# Designing a minibinder for a Nibrella response regulator

The site on this response regulator from Nibrella saemangeumensis mixes greasy side chains with polar groups, so a binder has to cover the former without leaving the latter short of hydrogen-bond partners. All structures and binding outcomes here were computed, not measured.

Target: MSSIRNSLIYIVDDHHPDRQLLLYELEKQCTNCHIIGFVSGSSLFSILQDTSRHRLPNLILLSLHMQGVDGPAILDFIKTNPVFRRIPVIIMAHRASPEEVMLSYDKGSTAFMNKPQSAAQAETMVAVINHYWLDVAELPMGYK

Starting binder, 64 residues: QKDYSPEDDLQMYKLAAKLSRNGFDRSDEEIEEMIRGAFPGDEEAVQKMLEYVENQKRLMAEMQ

Structure prediction before any mutation:
């Protein structure tokens, strides 16, 4: 009935190597996760529009810097929407200025993390996400 | 199929945020006027935004 969480995670990042590294580590470490990668803000908008009557993601990992529609615009959209604002969003970047970090929190990001630069760093980062965000934290979907 | 423009995608996100900020409290006519004004001559973008608004209003009603 309630023992194991089935988490739906979105990864939004137009940089294929970064997106694939996180996807691989999440699939490896989180056995009860379904992970969907998005290459652009356009593809994310289309899916959120279609899934508004169905299951929403429990967690979004969002790259700060992307071509076209960037992370701050997507974050603002999610956090101003009465339906989507409950979804925790972790912003990720290889490098961010203090001003970019501050703006992300002002716009409602749940956390800000540096992108991993190696397989070892990715393994560690995903372990932290898995243990805290997918196991320990109470998420809006009501499962623990 | 679609005319993709990074500027149009960003404008969709910005308009969506503006419309949702007060819970879509504008009239249907005003919302349509705002959408058509934002995407003049681009019926595909207009229809995508109108569908988004309709879906969001339906979901918000279900949350009541």
């Amino acid at each position: 009935m309630s023992s194991i969480r089935n988490s739906l995670i979105y990864i939004v990042d137009d940089h294929h190597p970064d997106r694939q590294l996180l996807l691989y580590e999440l699939e490896k470490q989180c056995t009860n996760c379904h992970i969907i990668g998005f290459v652009s803000g356009s593809s994310l908008f289309s899916i959120l529009q279609d899934t508004s009557r169905h299951r929403l993601p429990n967690l979004i990992l969002l790259s700060l810097h992307m071509q076209g529609v960037d992370g701050p615009a997507i974050l603002d959209f999610i956090k101003t929407n009465p339906v989507f604002r409950r979804i925790p969003v972790i912003i990720m970047a290889h490098r961010a200025s203090p001003e970019e970090v501050m703006l992300s929190y002002d716009k409602g990001s749940t956390a800000f993390m540096n992108k991993p630069q190696s397989a070892a760093q990715a393994e560690t980062m995903v372990a932290v996400i898995n243990h805290y965000w997918l196991d320990v934290a109470e998420l809006p979907m009501g499962y623990k | 199929q679609k005319d993709y423009s990074p500027e149009d995608d960003l404008q969709m996100y910005k308009l969506a945020a503006k419309l949702s900020r007060n819970g879509f409290d504008r009239s249907d006519e005003e919302i349509e006027e705002m959408i058509r004004g934002a995407f003049p001559g681009d019926e595909e973008a207009v229809q995508k935004m109108l569908e988004y608004v309709e879906n969001q209003k339906r979901l918000m009603a279900e949350m009541q």

The binder faced the target with helices 1 and 3. Each design made swaps in the template, the best binder so far, and was compared with it. Swapped residues are always the binder's.

## 1. Binder Leu10 and Gln56

Histidine went in place of Leu10 (helix 1), which lay against target Val69, and lysine in place of Gln56 (helix 3), which hydrogen-bonded to target Asn81 and touched Phe84. The pair rendered the binder far less sticky in the model. No reliable pose emerged; either swap may have suited its greasy neighbour poorly.

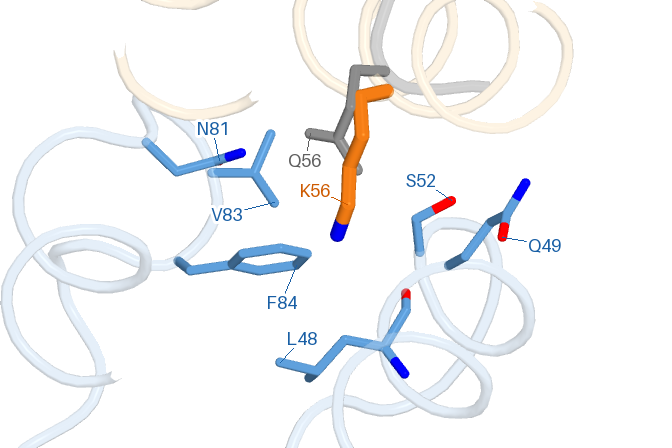
Lysine in place of Gln56, overlaid on the template's pose near target Asn81, Val83 and Phe84, with old side chains gray, new ones orange and target residues blue. Only one of the repeated predictions is pictured each time, with dashes for its possible hydrogen bonds; the description keeps to bonds found in a majority of the models.

## 2. Binder Tyr52 and Asn55

Leucine in place of Tyr52 came with glutamate in place of Asn55, both on helix 3. The tyrosine had rested on target Phe45, Gln49 and Phe77 and hydrogen-bonded to Asn81; the asparagine grazed Gln49. The computed verdict was a badly impaired binder. It had no dependable pose, plausibly for want of the well-connected ring.

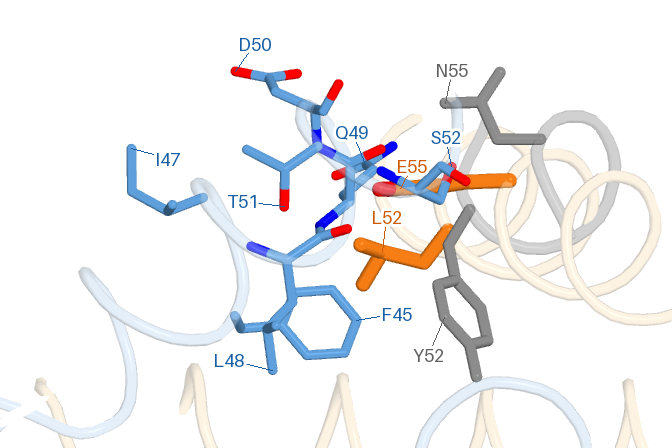
Leucine in place of Tyr52 and glutamate in place of Asn55, overlaid on the template's pose near target Phe45 and Gln49.

## 3. Binder Tyr13

Phenylalanine stood in place of Tyr13 (helix 1), which nestled among target Gly41, Phe45, Val69, Ile74 and Phe77 and hydrogen-bonded to the backbone of the first two. The target was predicted to find it an essentially unchanged partner, and the template stayed. The ring kept most of its packing, while binder Asp9 gained a bond to Gly41's backbone, perhaps offsetting the missing hydroxyl.

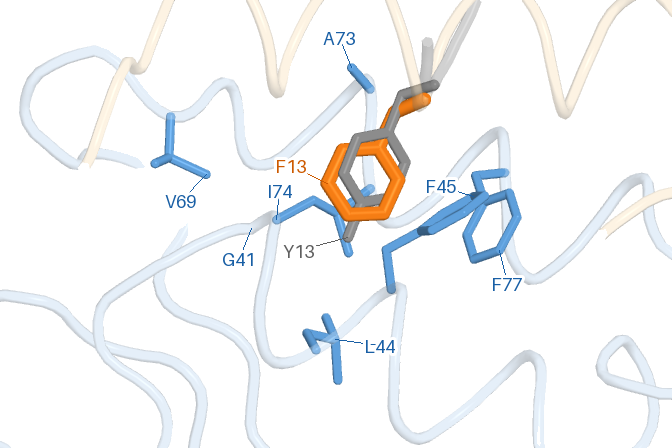
Phenylalanine in place of Tyr13, among target Gly41, Phe45, Ile74 and Phe77.

## 4. Binder Asn55

Threonine went in place of Asn55, which only brushed target Gln49. Predicted engagement was preserved, and the swap was not kept. Threonine merely skimmed Gln49 and Thr51, apparently too peripheral to matter.

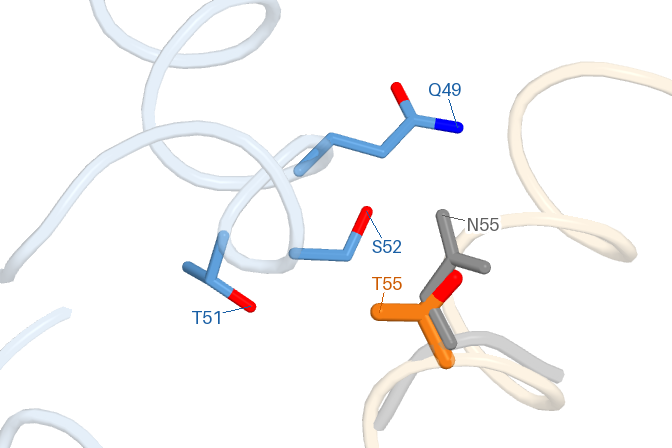
Threonine in place of Asn55, near target Gln49 and Thr51.

## 5. Binder Tyr52, Arg58 and Met60

Helix 3 received arginine in place of Tyr52, aspartate in place of Arg58 and serine in place of Met60. Besides the tyrosine's seat on target Phe45 and Phe77, Met60 had touched Pro82; Arg58 had no lasting contact. The mutant's computed binding was greatly diminished. No trustworthy pose was found, possibly because two packing side chains had gone at once.

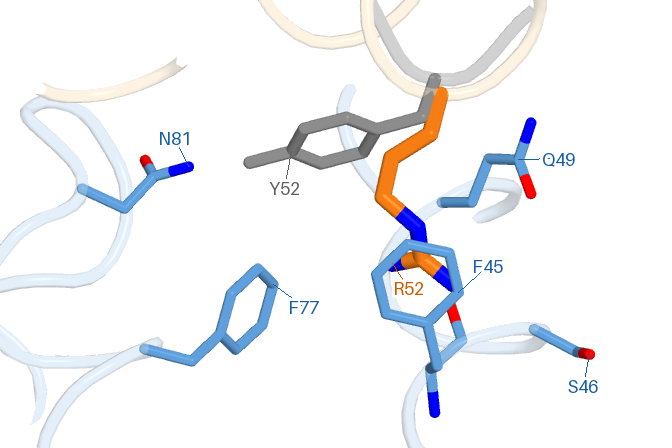
Arginine in place of Tyr52, overlaid on the template's pose near target Phe45, Phe77 and Asn81.

## 6. Binder Ala17

Valine took the place of Ala17 (helix 1), which scarcely reached target Asp76, Phe77 and Thr80. Modelled in complex, the variant seemed a stronger binder and became the template. Valine settled against all three, its extra methyl groups probably filling spare room.

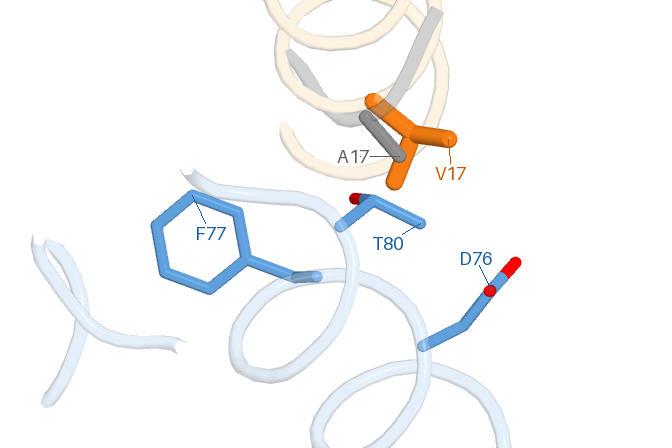
Valine in place of Ala17, beside target Asp76, Phe77 and Thr80.

## 7. Binder Tyr52

Alanine in place of Tyr52 removed the side chain spanning target Phe45, Gln49, Phe77 and Asn81. This rendered the binder much less sticky in the prediction. No convincing pose remained, and this lone swap implicated the tyrosine as an anchor.

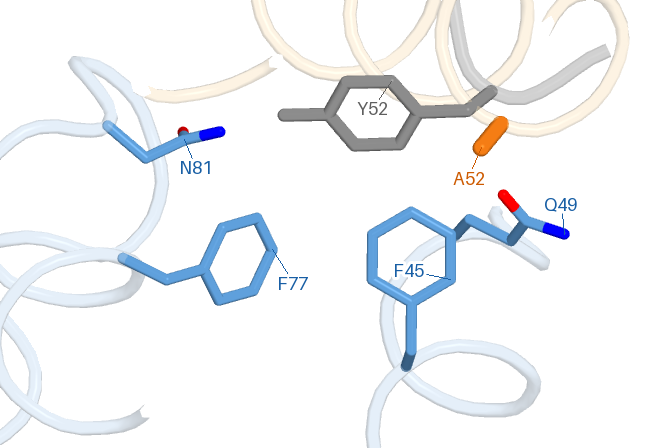
Alanine in place of Tyr52, overlaid on the template's pose near target Phe45, Gln49, Phe77 and Asn81.

## 8. Binder Tyr13 and Gln56

Phenylalanine in place of Tyr13, in the target's pocket by Phe45 and Phe77, joined methionine in place of Gln56, the partner of target Asn81 and Phe84. The computed verdict was a greatly improved binder, and both swaps entered the template. Phe13 filled the same pocket, and Met56 lay across target Gln49, Val83 and Phe84. Phe13 had been neutral earlier, suggesting that methionine's greasy packing helped, though it was never tested alone.

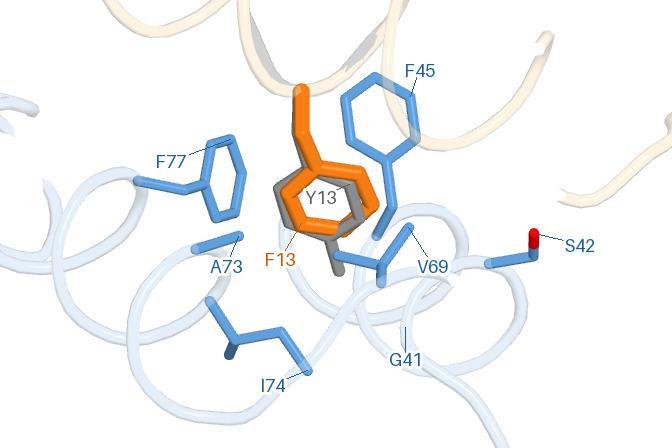
Phenylalanine in place of Tyr13, surrounded by target Phe45, Val69, Ile74 and Phe77.

## 9. Binder Ser20

Aspartate stood in place of Ser20 (helix 1), which leaned on target Asn81. The target was predicted to find this a far looser partner. Aspartate hydrogen-bonded to Asn81 and touched Thr80 and Pro82, but binder Met12 lost target Phe45 and binder Met56 lost target Val83. Partly burying a charge may have cost more than the bond repaid.

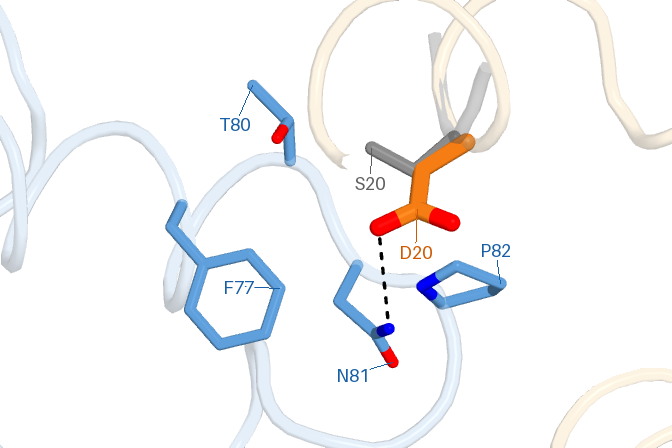
Aspartate in place of Ser20, beside target Thr80, Asn81 and Pro82.

## 10. Binder Asp9 and Ser20

Helix 1 took glutamate in place of Asp9, which grazed target Ser42 and Val69, and alanine in place of Ser20, next to target Asn81. Predicted engagement was severely impaired. Without a credible pose, contacts could not show which swap was responsible.

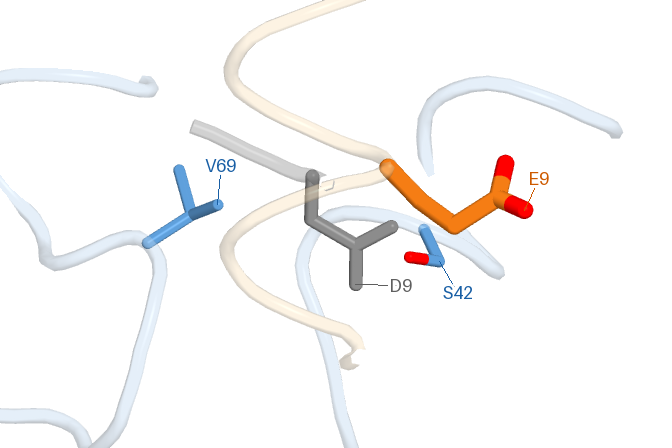
Glutamate in place of Asp9, overlaid on the template's pose near target Ser42 and Val69.

## 11. Binder Asp9 and Lys48

Glutamate in place of Asp9, at the fringe of target Ser42 and Val69, was paired with valine in place of Lys48 (helix 3), which had no stable contact. The mutant's computed binding was enhanced, and it became the template. Glu9 touched both residues and hydrogen-bonded to Ser42's side chain and backbone; Val48 brushed target Phe45. Glutamate's longer reach may have helped, which cast suspicion on Ala20 in design 10.

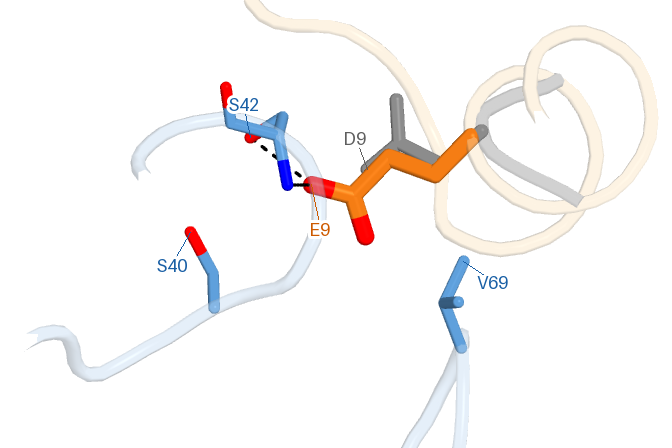
Glutamate in place of Asp9, near target Ser40, Ser42 and Val69.

## 12. Binder Glu9

Arginine went in place of Glu9, the hydrogen-bond partner of target Ser42. Modelled with the target, the variant seemed a far weaker binder. It found no reliable pose, presumably because bulky, positive arginine could not accept hydrogen bonds as the carboxylate had.

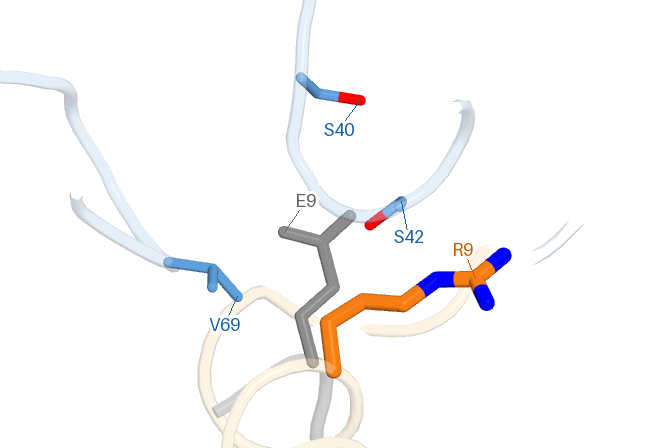
Arginine in place of Glu9, near target Ser40, Ser42 and Val69.

## 13. Binder Val17

Lysine took the place of Val17, which sat against target Asp76, Phe77 and Thr80. The swap rendered the binder less sticky in the model. Lysine formed a salt bridge with Asp76 but lost Phe77, suggesting that nonpolar packing was worth more here than an ion pair.

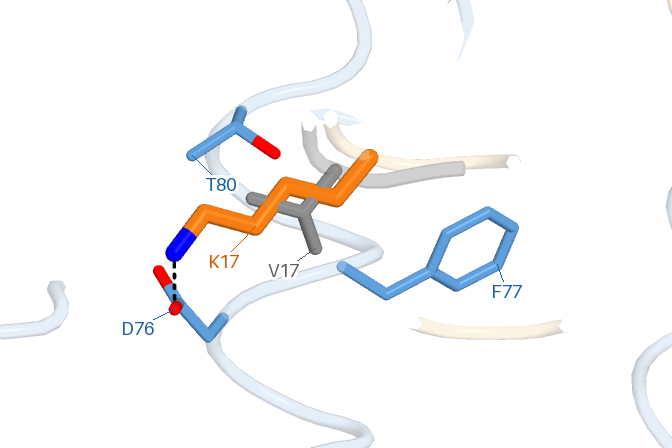
Lysine in place of Val17, beside target Asp76, Phe77 and Thr80.

## 14. Binder Leu10, Arg58 and Leu59

This design had valine in place of Leu10, tyrosine in place of Arg58 and alanine in place of Leu59 (helix 3). In the template, Leu10 grazed target Val69, Arg58 hydrogen-bonded to Thr51, and Leu59 touched Thr51 and Val83. The computed verdict was an improved binder, and all three were carried forward. Val10 skimmed target Gly68 and Val69, Tyr58 made no lasting contact, and Ala59 kept only Val83. These contacts did not explain the gain.

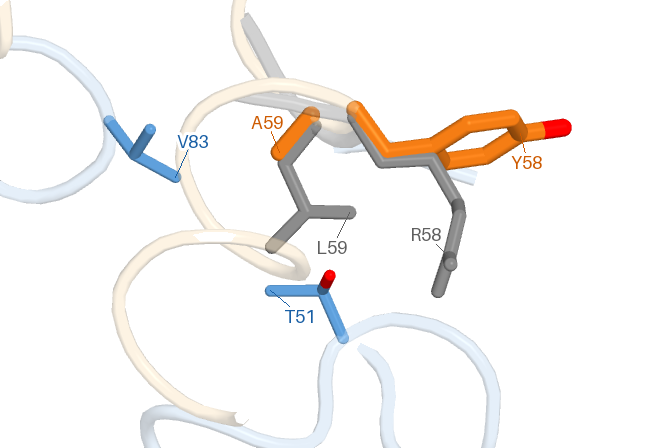
Alanine in place of Leu59 and tyrosine in place of Arg58, near target Thr51 and Val83.

## 15. Binder Pro6, Ser20 and Asn55

Valine went in place of Pro6 (helix 1), alanine in place of Ser20 and leucine in place of Asn55. The proline brushed target Gly68, while the serine and asparagine now hydrogen-bonded to Thr80 and Gln49, respectively. The target was predicted to find this a much looser partner. No dependable pose emerged; losing those polar links was a plausible cause.

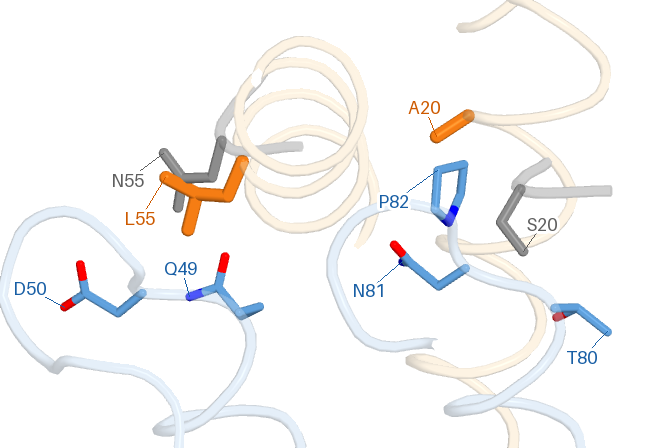
Leucine in place of Asn55 and alanine in place of Ser20, overlaid on the template's pose near target Gln49 and Thr80.

## 16. Binder Tyr52 and Met56

Phenylalanine in place of Tyr52, which bonded to target Asn81, accompanied lysine in place of Met56, which covered target Gln49, Val83 and Phe84. Predicted engagement was heavily impaired. Phe52 kept the ring's packing without the hydrogen bond, Lys56 held no steady contact, and binder Ser20 lost its bonds to target Thr80. As in design 1, lysine may have suited the greasy patch poorly.

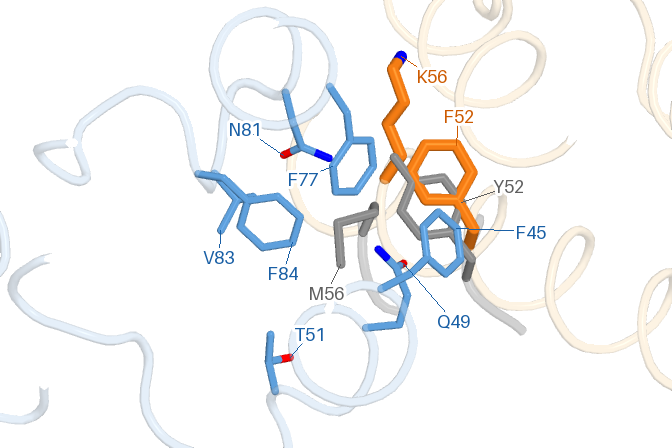
Phenylalanine in place of Tyr52 and lysine in place of Met56, near target Phe77, Asn81, Val83 and Phe84.

## 17. Binder Tyr52 and Met63

Histidine in place of Tyr52, on target Phe45, Gln49, Phe77 and Asn81, came with isoleucine in place of Met63 (helix 3), which touched target Pro82, Val83 and Tyr143. The mutant's computed binding was diminished. His52 retained the packing but not the Asn81 bond, and Ile63 lost Pro82; either loss could have mattered.

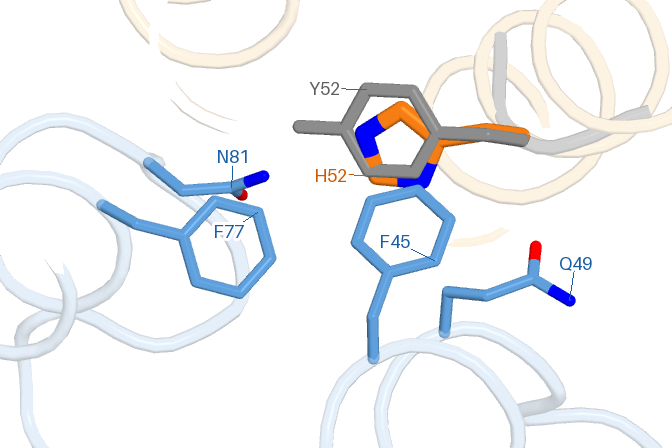
Histidine in place of Tyr52, near target Phe45, Gln49, Phe77 and Asn81.

## What the target wants

Design 14 was the best overall, predicted to bind far better than the start. It carried the new residues Glu9, Val10, Phe13, Val17, Val48, Met56, Tyr58 and Ala59.

Final binder: QKDYSPEDEVQMFKLAVKLSRNGFDRSDEEIEEMIRGAFPGDEEAVQVMLEYVENMKYAMAEMQ

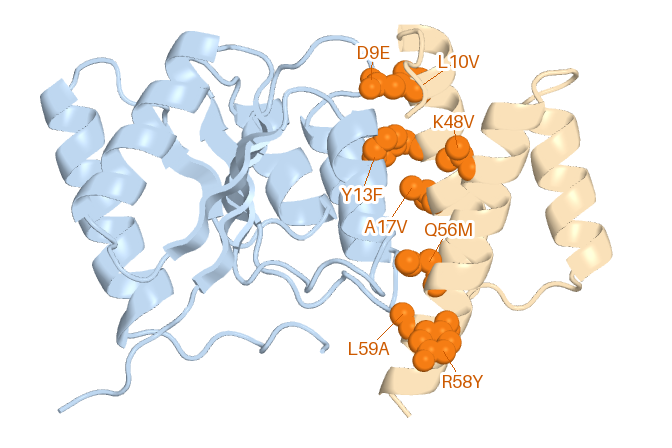
The final complex, with the target pale blue, the binder pale orange and side chains changed from the start as orange spheres.

The predictions favored aromatic rings at binder positions 13 and 52, against target Phase45 and Phe77. Position 13 managed without a hydroxyl, whereas every design replacing Tyr52, and so its bond to target Asn81, fared worse. Nonpolar side chains suited the flanks: valine at 17 against target Phe77 and, probably, methionine at 56 on Val83 and Phe84.

Around that core, the models favored polar partners: glutamate at 9 for target Ser42, serine at 20 for Thr80 and, less certainly, asparagine at 55 for Gln49. They argued against arginine at 9, lysine at 17 and aspartate at 20, and, from combined swaps only, against lysine at 56 and alanine at 20.